# Nanobody design against a Nocardioides DUF6907 protein

The starting design was a 121-residue nanobody modelled against a DUF6907 domain-containing protein from Nocardioides, possibly a single domain of it.

Target: MGSRHGQHDPAHAPTWLTAPCPPWCTRSHREQDHPEDRRHQDDGTVVPVVLGRVEPGRLGYLAQAGEVVVQRIRDLPPGAPTWLVIAESERARTPLVLSEESAARLRSALPEPT

Starting nanobody: EVQLVESGGGLVQAGGFLRLSCELRGSTISGYALAWFRQAPGKEREFVAGMDNRTYYAEFVKGRFTISRDNAKSTVYLQMSSLKPEDTAIYFCARGRIFIPTAGILIADYWGRGTQVTVSS

The two are predicted to dock like this:
Amino acid sequence: MGSRHGQHDPAHAPTWLTAPCPPWCTRSHREQDHPEDRRHQDDGTVVPVVLGRVEPGRLGYLAQAGEVVVQRIRDLPPGAPTWLVIAESERARTPLVLSEESAARLRSALPEPT
Amino acid sequence: EVQLVESGGGLVQAGGFLRLSCELRGSTISGYALAWFRQAPGKEREFVAGMDNRTYYAEFVKGRFTISRDNAKSTVYLQMSSLKPEDTAIYFCARGRIFIPTAGILIADYWGRGTQVTVSS
């Protein structure tokens, strides 16, 4: 299924959805959704990465293939902030949950590759 | 304290069916993504099926399994049919708020201990 119909169609929007979905929202919204499930999110992006890992007794970093996921979430009320969730997929770590403003600061802080 | 308890595993012949259950104790299931993973001996844990307000399946499932939930019982189910010997594994349920179903990724905050499924040929 390649289309995002339903969640962007006002004629079929559930009664609790009083403002249109953000353009990035791909979550289906249905009348029967439990209030705690009523939120906007995208499908997420999986970023392949090479992680540097330190091991005891070894100098320098060992390269390890991995994945980082990035997902956009916004709670339902109008004016609620958009959160970017950043997490490594294979390790049970607390995700980094940043406001859009903080994510922009992080993006600006990353040096350009040389 | 949140605890996930799987049940319903067992030995079944190829072509058979099982229904796995995962009860979430100490928590509601609303607001979370719920998923089943499996791990065969010597293999990495892999995504089988998951749900938020929609359901998602790994490609190898090919319509053979159905995930569902009962919010009143705080329970998630995996109905398995047309079972094959390669489905033999320990099946784990997991819960989390961050779910990327297209990649089969759930950033889980709680895991069950697992239930064994063995499919004989």

Numbering is sequential along each chain and follows no antibody scheme. Every structure and effect described here was computed, and none was confirmed by experiment.

CDR1 and CDR2 sat on the target's polar stretch from Arg27 to Gln41, where framework Arg69 also formed a salt bridge to target Asp37. CDR3 laid Ile98, Ile100, Ile105 and Ile107 across a largely hydrophobic strand surface that included target Val46, Val69, Val85 and Ala87.

## 1. Ser30Phe

With Ser30Phe in CDR1, computed binding went up, and the mutant became the best design so far. Serine had touched target His34 and Glu36, whereas phenylalanine kept only His34, and the framework salt bridge to target Asp37 disappeared. An aromatic ring may suit the histidine well enough to outweigh those losses.

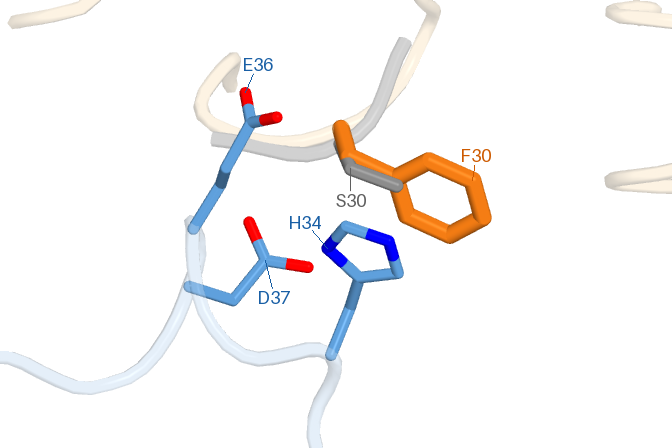
Ser30Phe beside target His34, Glu36 and Asp37, with the old side chain gray, the new one orange and target residues blue. Dashes in these pictures mark polar contacts in a single prediction; only those that persist from model to model count as bonds in the text.

## 2. Tyr32Ala and Tyr56Pro

Predicted binding was reduced by Tyr32Ala in CDR1 with Tyr56Pro in CDR2, and the mutant could not be placed reliably. Tyr32 had only grazed target Asp37, and Tyr56 had no consistent partner. Those contacts explain little, though either mutation could have disturbed loop shape.

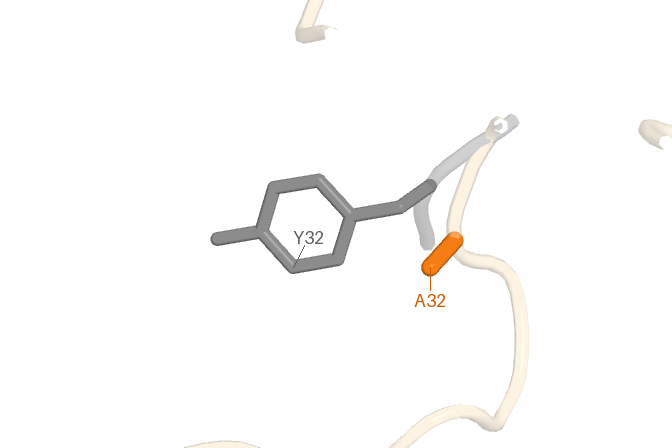
Tyr32Ala overlaid on the earlier design's pose, with no target residue near enough to draw.

## 3. Phe99Tyr and Ile105Val

The CDR3 mutant Phe99Tyr with Ile105Val was expected to be a weaker binder. Tyr99 gained a backbone hydrogen bond to target Gln71. However, Ile105 had rested against target Val46, Val69 and Ser89, while valine only brushed Glu67, Val69 and Ser89. The shorter side chain may have covered this surface poorly.

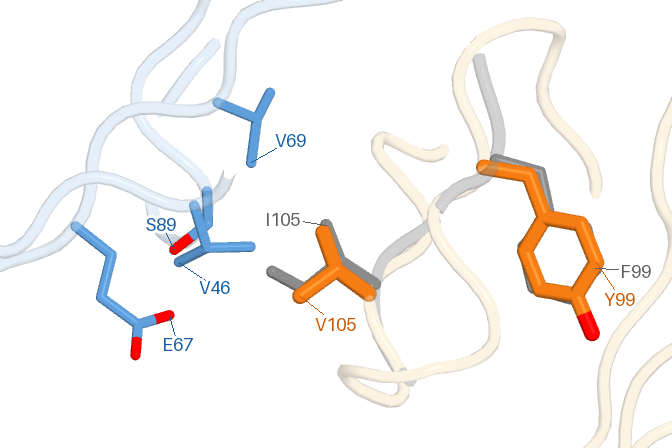
Ile105Val and Phe99Tyr with target Val46, Glu67, Val69 and Ser89.

## 4. Phe30Leu and Asn53Gln

Computed binding went down when Phe30Leu was paired with Asn53Gln in CDR2. Leu30 touched target Glu36 as well as His34. Gln53 added hydrogen bonds to target Arg27 and Asp33 but lost the backbone bond to target Arg30. The extra contacts evidently did not compensate for what was given up, possibly the ring at binder position 30.

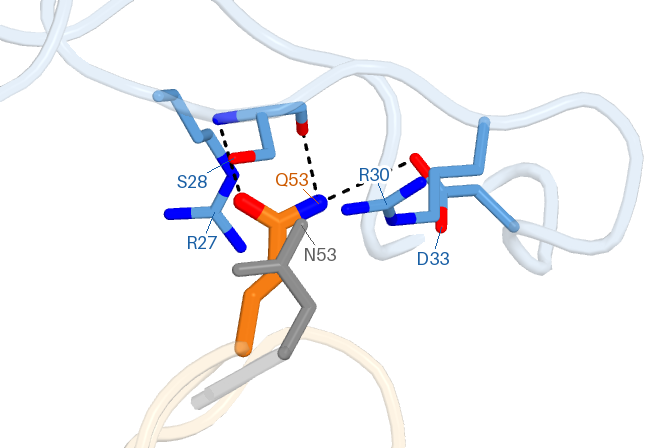
Asn53Gln near target Arg27, Ser28, Arg30 and Asp33.

## 5. Asn53Ile and Ile107Asn

Asn53Ile with Ile107Asn was computed to be strongly unfavorable, leaving the binding mode uncertain. Asn53 had hydrogen-bonded to target Ser28 and Arg30, and Ile107 had lain against target Val69, Ala87 and Ser89. Putting a hydrocarbon in the polar site and an amide on the hydrophobic one plausibly mismatched both.

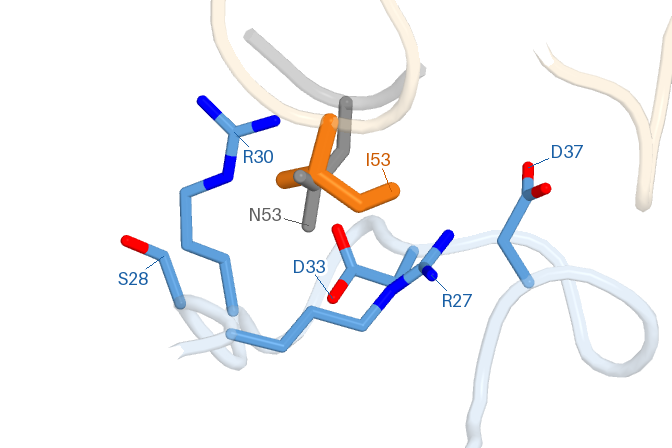
Asn53Ile near target Arg27, Ser28, Arg30, Asp33 and Asp37.

## 6. Tyr56Phe and Leu106Phe

Predicted binding was sharply reduced by Tyr56Phe with Leu106Phe, and no dependable placement emerged. Neither original residue had touched the target consistently, so the contacts do not account for the result.

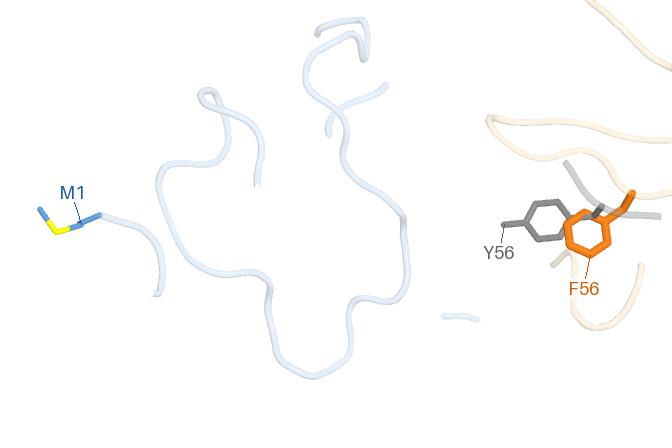
Tyr56Phe with target Met1.

## 7. Gly31His and Ile107Tyr

The mutant carrying Gly31His and Ile107Tyr was expected to be a much weaker binder, and its position was unresolved. The Gly31 backbone had hydrogen-bonded to target Asp37, while Ile107 had fitted against target Val69, Ala87 and Ser89. Either site may have lacked room for a ring.

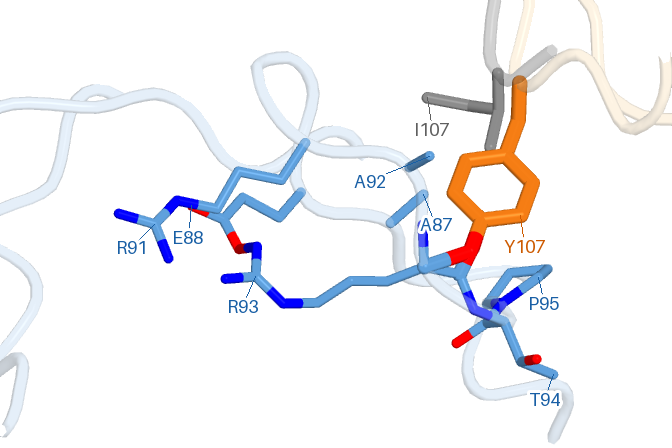
Ile107Tyr beside the target segment from Ala87 to Pro95.

## 8. Ile98Trp and Ile105Leu

Ile98Trp with Ile105Leu improved predicted binding, and both CDR3 mutations were carried forward. Ile98 had touched target Val85, and the broader tryptophan also reached Pro95. Leu105 kept target Val69 and Ser89 but released Val46. Elsewhere, binder Asp52 gained a hydrogen bond to target Gln41, while Ile107 left target Val69 and Ala87. Wider hydrophobic coverage by the indole is a plausible cause, though neither mutation was tested alone.

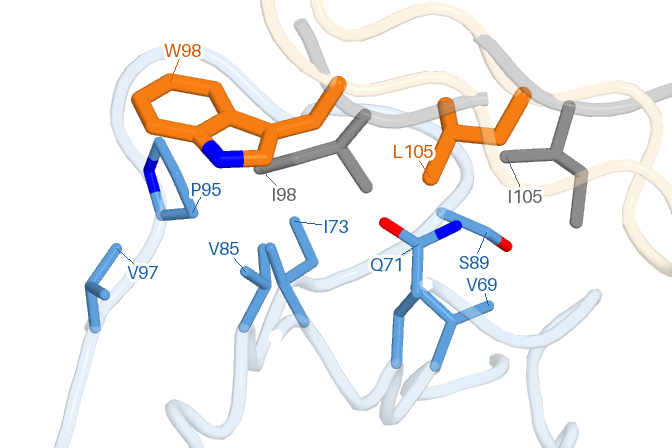
Ile98Trp and Ile105Leu with target Val69, Val85, Ser89, Pro95 and Val97.

## 9. Thr102Ser and Leu105Ser

Thr102Ser with Leu105Ser sent computed binding down. Ser102 preserved threonine's hydrogen bonds to the backbone of target Asp43 and Gly44, but not its close packing against them. Ser105 lost target Val69 and only skimmed Ser89. Both mutations removed nonpolar bulk, which probably loosened the fit of CDR3.

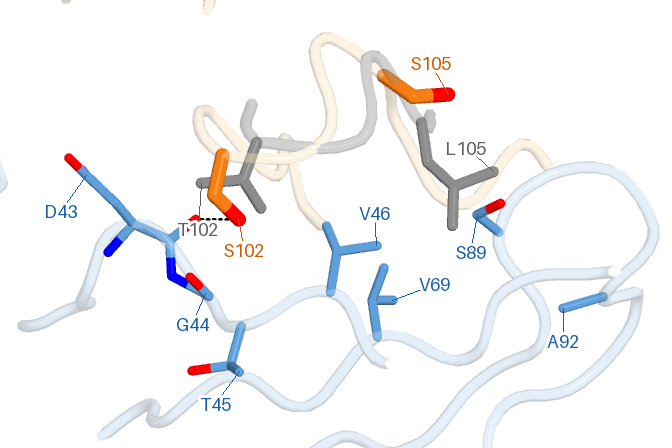
Thr102Ser and Leu105Ser with target Asp43, Gly44, Val69 and Ser89.

## 10. Asn53Asp and Arg54Lys

Asn53Asp with Arg54Lys in CDR2 was computed to be favorable, giving a new best design so far. Asp53 kept asparagine's contacts with target Arg27 and Ser28. Lys54 retained the hydrogen bond to the backbone of target Thr26 but dropped arginine's other contacts, including a salt bridge to target Asp43. Binder Asp52 gained a salt bridge to target Arg39. A more acidic loop may have suited the nearby arginines.

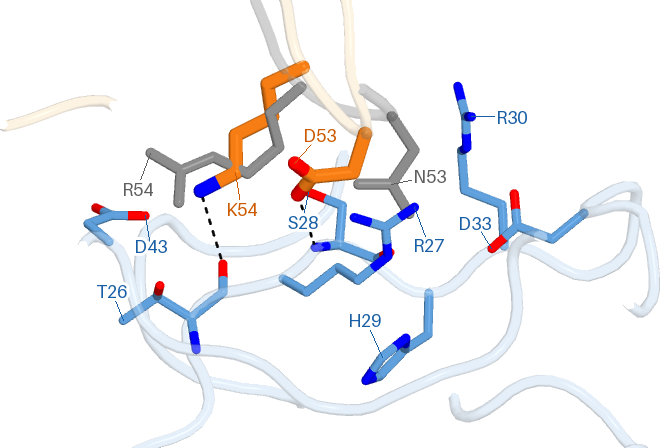
Asn53Asp and Arg54Lys with target Thr26, Arg27, Ser28, Arg30 and Asp43.

## 11. Asp52Leu and Ile100Asp

Computed binding went down steeply with Asp52Leu and Ile100Asp, and the complex became poorly defined. Asp52 had formed salt bridges to target Arg27 and Arg39 and a hydrogen bond to Gln41, none of which a leucine side chain can make. Ile100 had covered target Val69 and Gln71, where burying a charge would probably be costly.

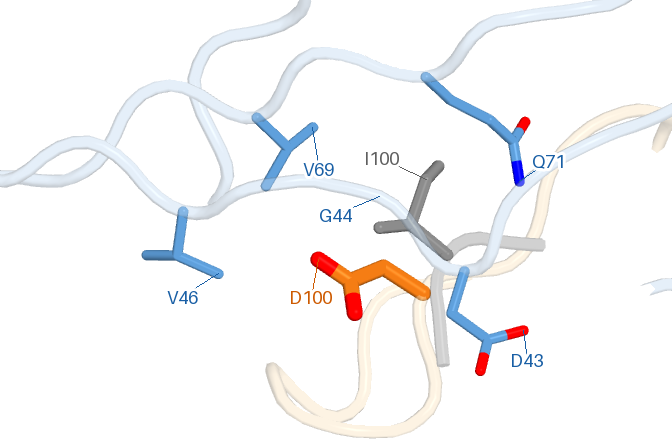
Ile100Asp overlaid on the earlier design's pose, near target Val46, Val69 and Gln71.

## 12. Phe99Leu and Pro101Leu

Phe99Leu with Pro101Leu greatly reduced predicted binding and gave no trustworthy arrangement. The Phe99 backbone had hydrogen-bonded to target Gln71, and Pro101 had leaned on target Asp43. Leucine could keep that backbone bond, so a changed CDR3 shape, perhaps from losing the rigid proline, is one possible explanation.

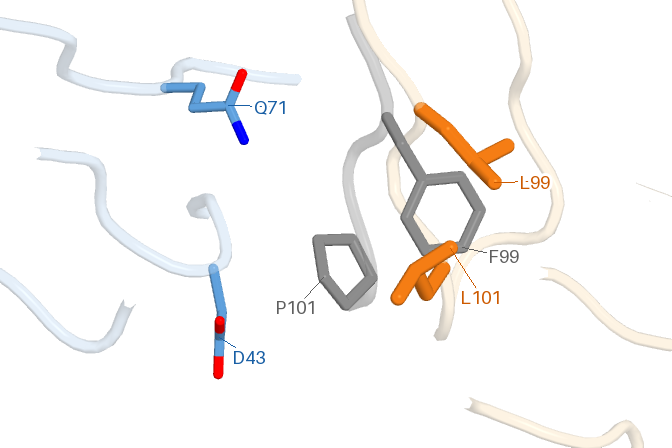
Phe99Leu and Pro101Leu overlaid on the earlier design's pose, with target Asp43 and Gln71.

## 13. Asp53Tyr and Leu105Asn

Combining Asp53Tyr and Leu105Asn produced what was expected to be a far weaker binder, with no settled orientation. Tyrosine replaced a compact acid beside target Arg27 and Ser28, and asparagine replaced the hydrocarbon on target Val69 and Ser89. Crowding at the first site or polarity at the second could have been responsible.

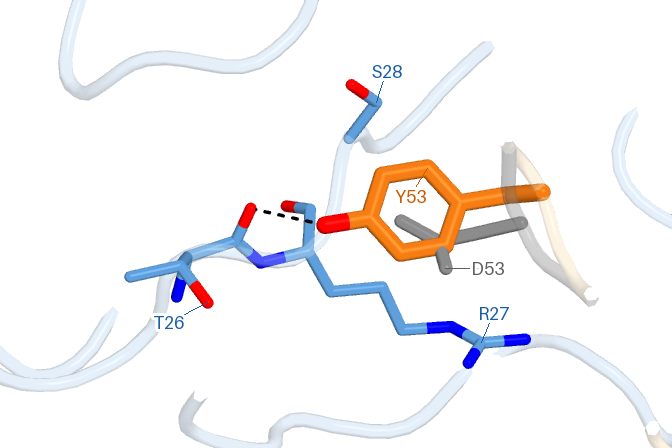
Asp53Tyr beside target Thr26, Arg27 and Ser28.

## 14. Phe30Ser and Asp53Asn

Restoring two starting residues through Phe30Ser and Asp53Asn was computed to be unfavorable. Ser30 still touched target His34, Asn53 added hydrogen bonds to target Arg27 and Asp33, and the framework salt bridge to target Asp37 returned. Binder Asp52, however, lost its salt bridge to target Arg39. The ring, the negative charge or both seemed to matter more than the added bonds.

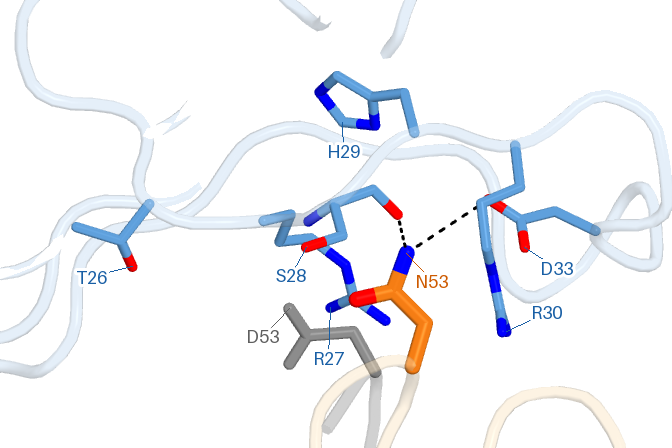
Asp53Asn with target Arg27, Ser28, Arg30 and Asp33.

## 15. Phe30Ser

Phe30Ser alone reduced predicted binding severely, leaving the nanobody without a reliable placement. This isolated the value of the phenylalanine that had rested on target His34. The contacts do not explain why the fall was larger than when Asp53Asn accompanied it.

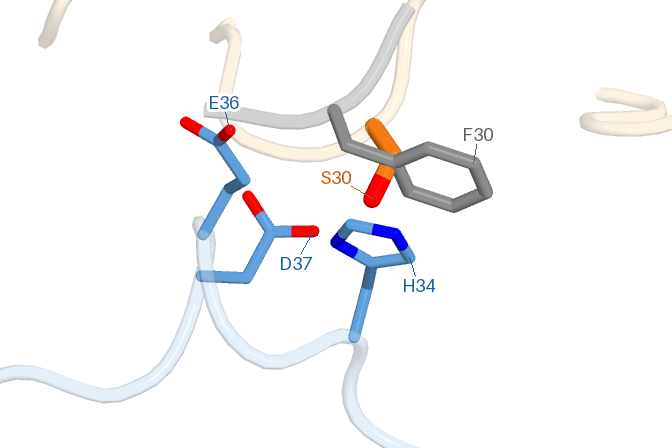
Phe30Ser overlaid on the earlier design's pose, with target His34, Glu36 and Asp37.

## 16. Phe30Tyr and Gly104His

Computed binding went up with Phe30Tyr and Gly104His, and both were kept. Tyr30 maintained the aromatic contact with target His34, while CDR3 position 104 had no consistent partner before or after. The contacts do not reveal which mutation helped.

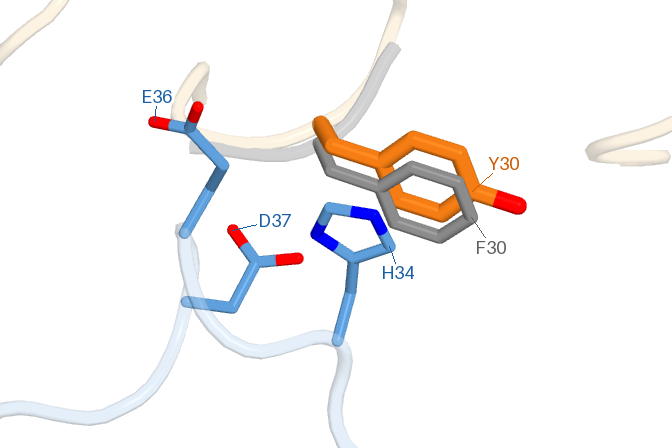
Phe30Tyr beside target His34, Glu36 and Asp37.

## The final design and what the target favors

Mutant 16 was the best overall, with a confidently modelled interface and predicted binding far above the start. It carried Ser30Tyr, Asn53Asp, Arg54Lys, Ile98Trp, Gly104His and Ile105Leu.

Final nanobody: EVQLVESGGGLVQAGGFLRLSCELRGSTIYGYALAWFRQAPGKEREFVAGMDDKTYYAEFVKGRFTISRDNAKSTVYLQMSSLKPEDTAIYFCARGRWFIPTAHLLIADYWGRGTQVTVSS

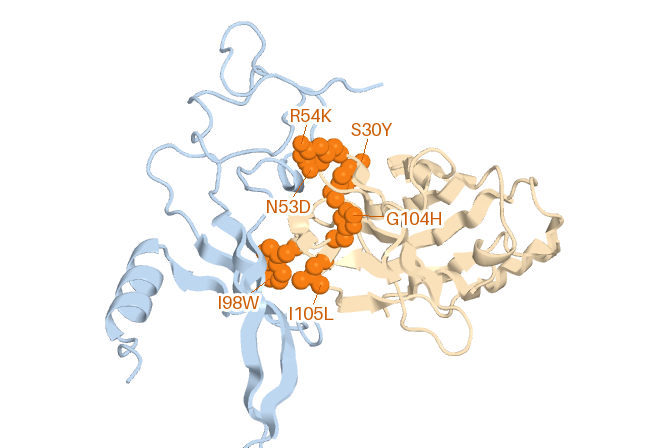
The whole final complex, with the target pale blue, the binder pale orange and side chains that differ from the start as orange spheres.

On the target's polar region, the predictions favored an aromatic residue at binder position 30 against target His34, the only preference isolated by single mutations. They also favored keeping Gly31 beside target Asp37, compact acids at binder positions 52 and 53 near target Arg27 and Arg39, and Lys54 reaching the target's Thr26 backbone.

On the strands, they favored hydrophobic CDR3 side chains: Trp98 over target Val85, Pro95 and Val97, Ile100 and Leu105 around target Val69, and Ile107, which ended up against target Ala92 and Pro95. Binder Phe99 held target Gln71 through its backbone, while Pro101 and Thr102 fitted the target loop at Asp43 and Gly44.

Changes to avoid, judging from paired mutations, included bulky or nonpolar residues at binder positions 52 and 53, polar residues at 100, 105 and 107, and shorter side chains at 102 and 105. The predictions also argued for caution at binder Tyr32, Tyr56 and Leu106, since mutants altering them fared poorly despite their scant contact with the target.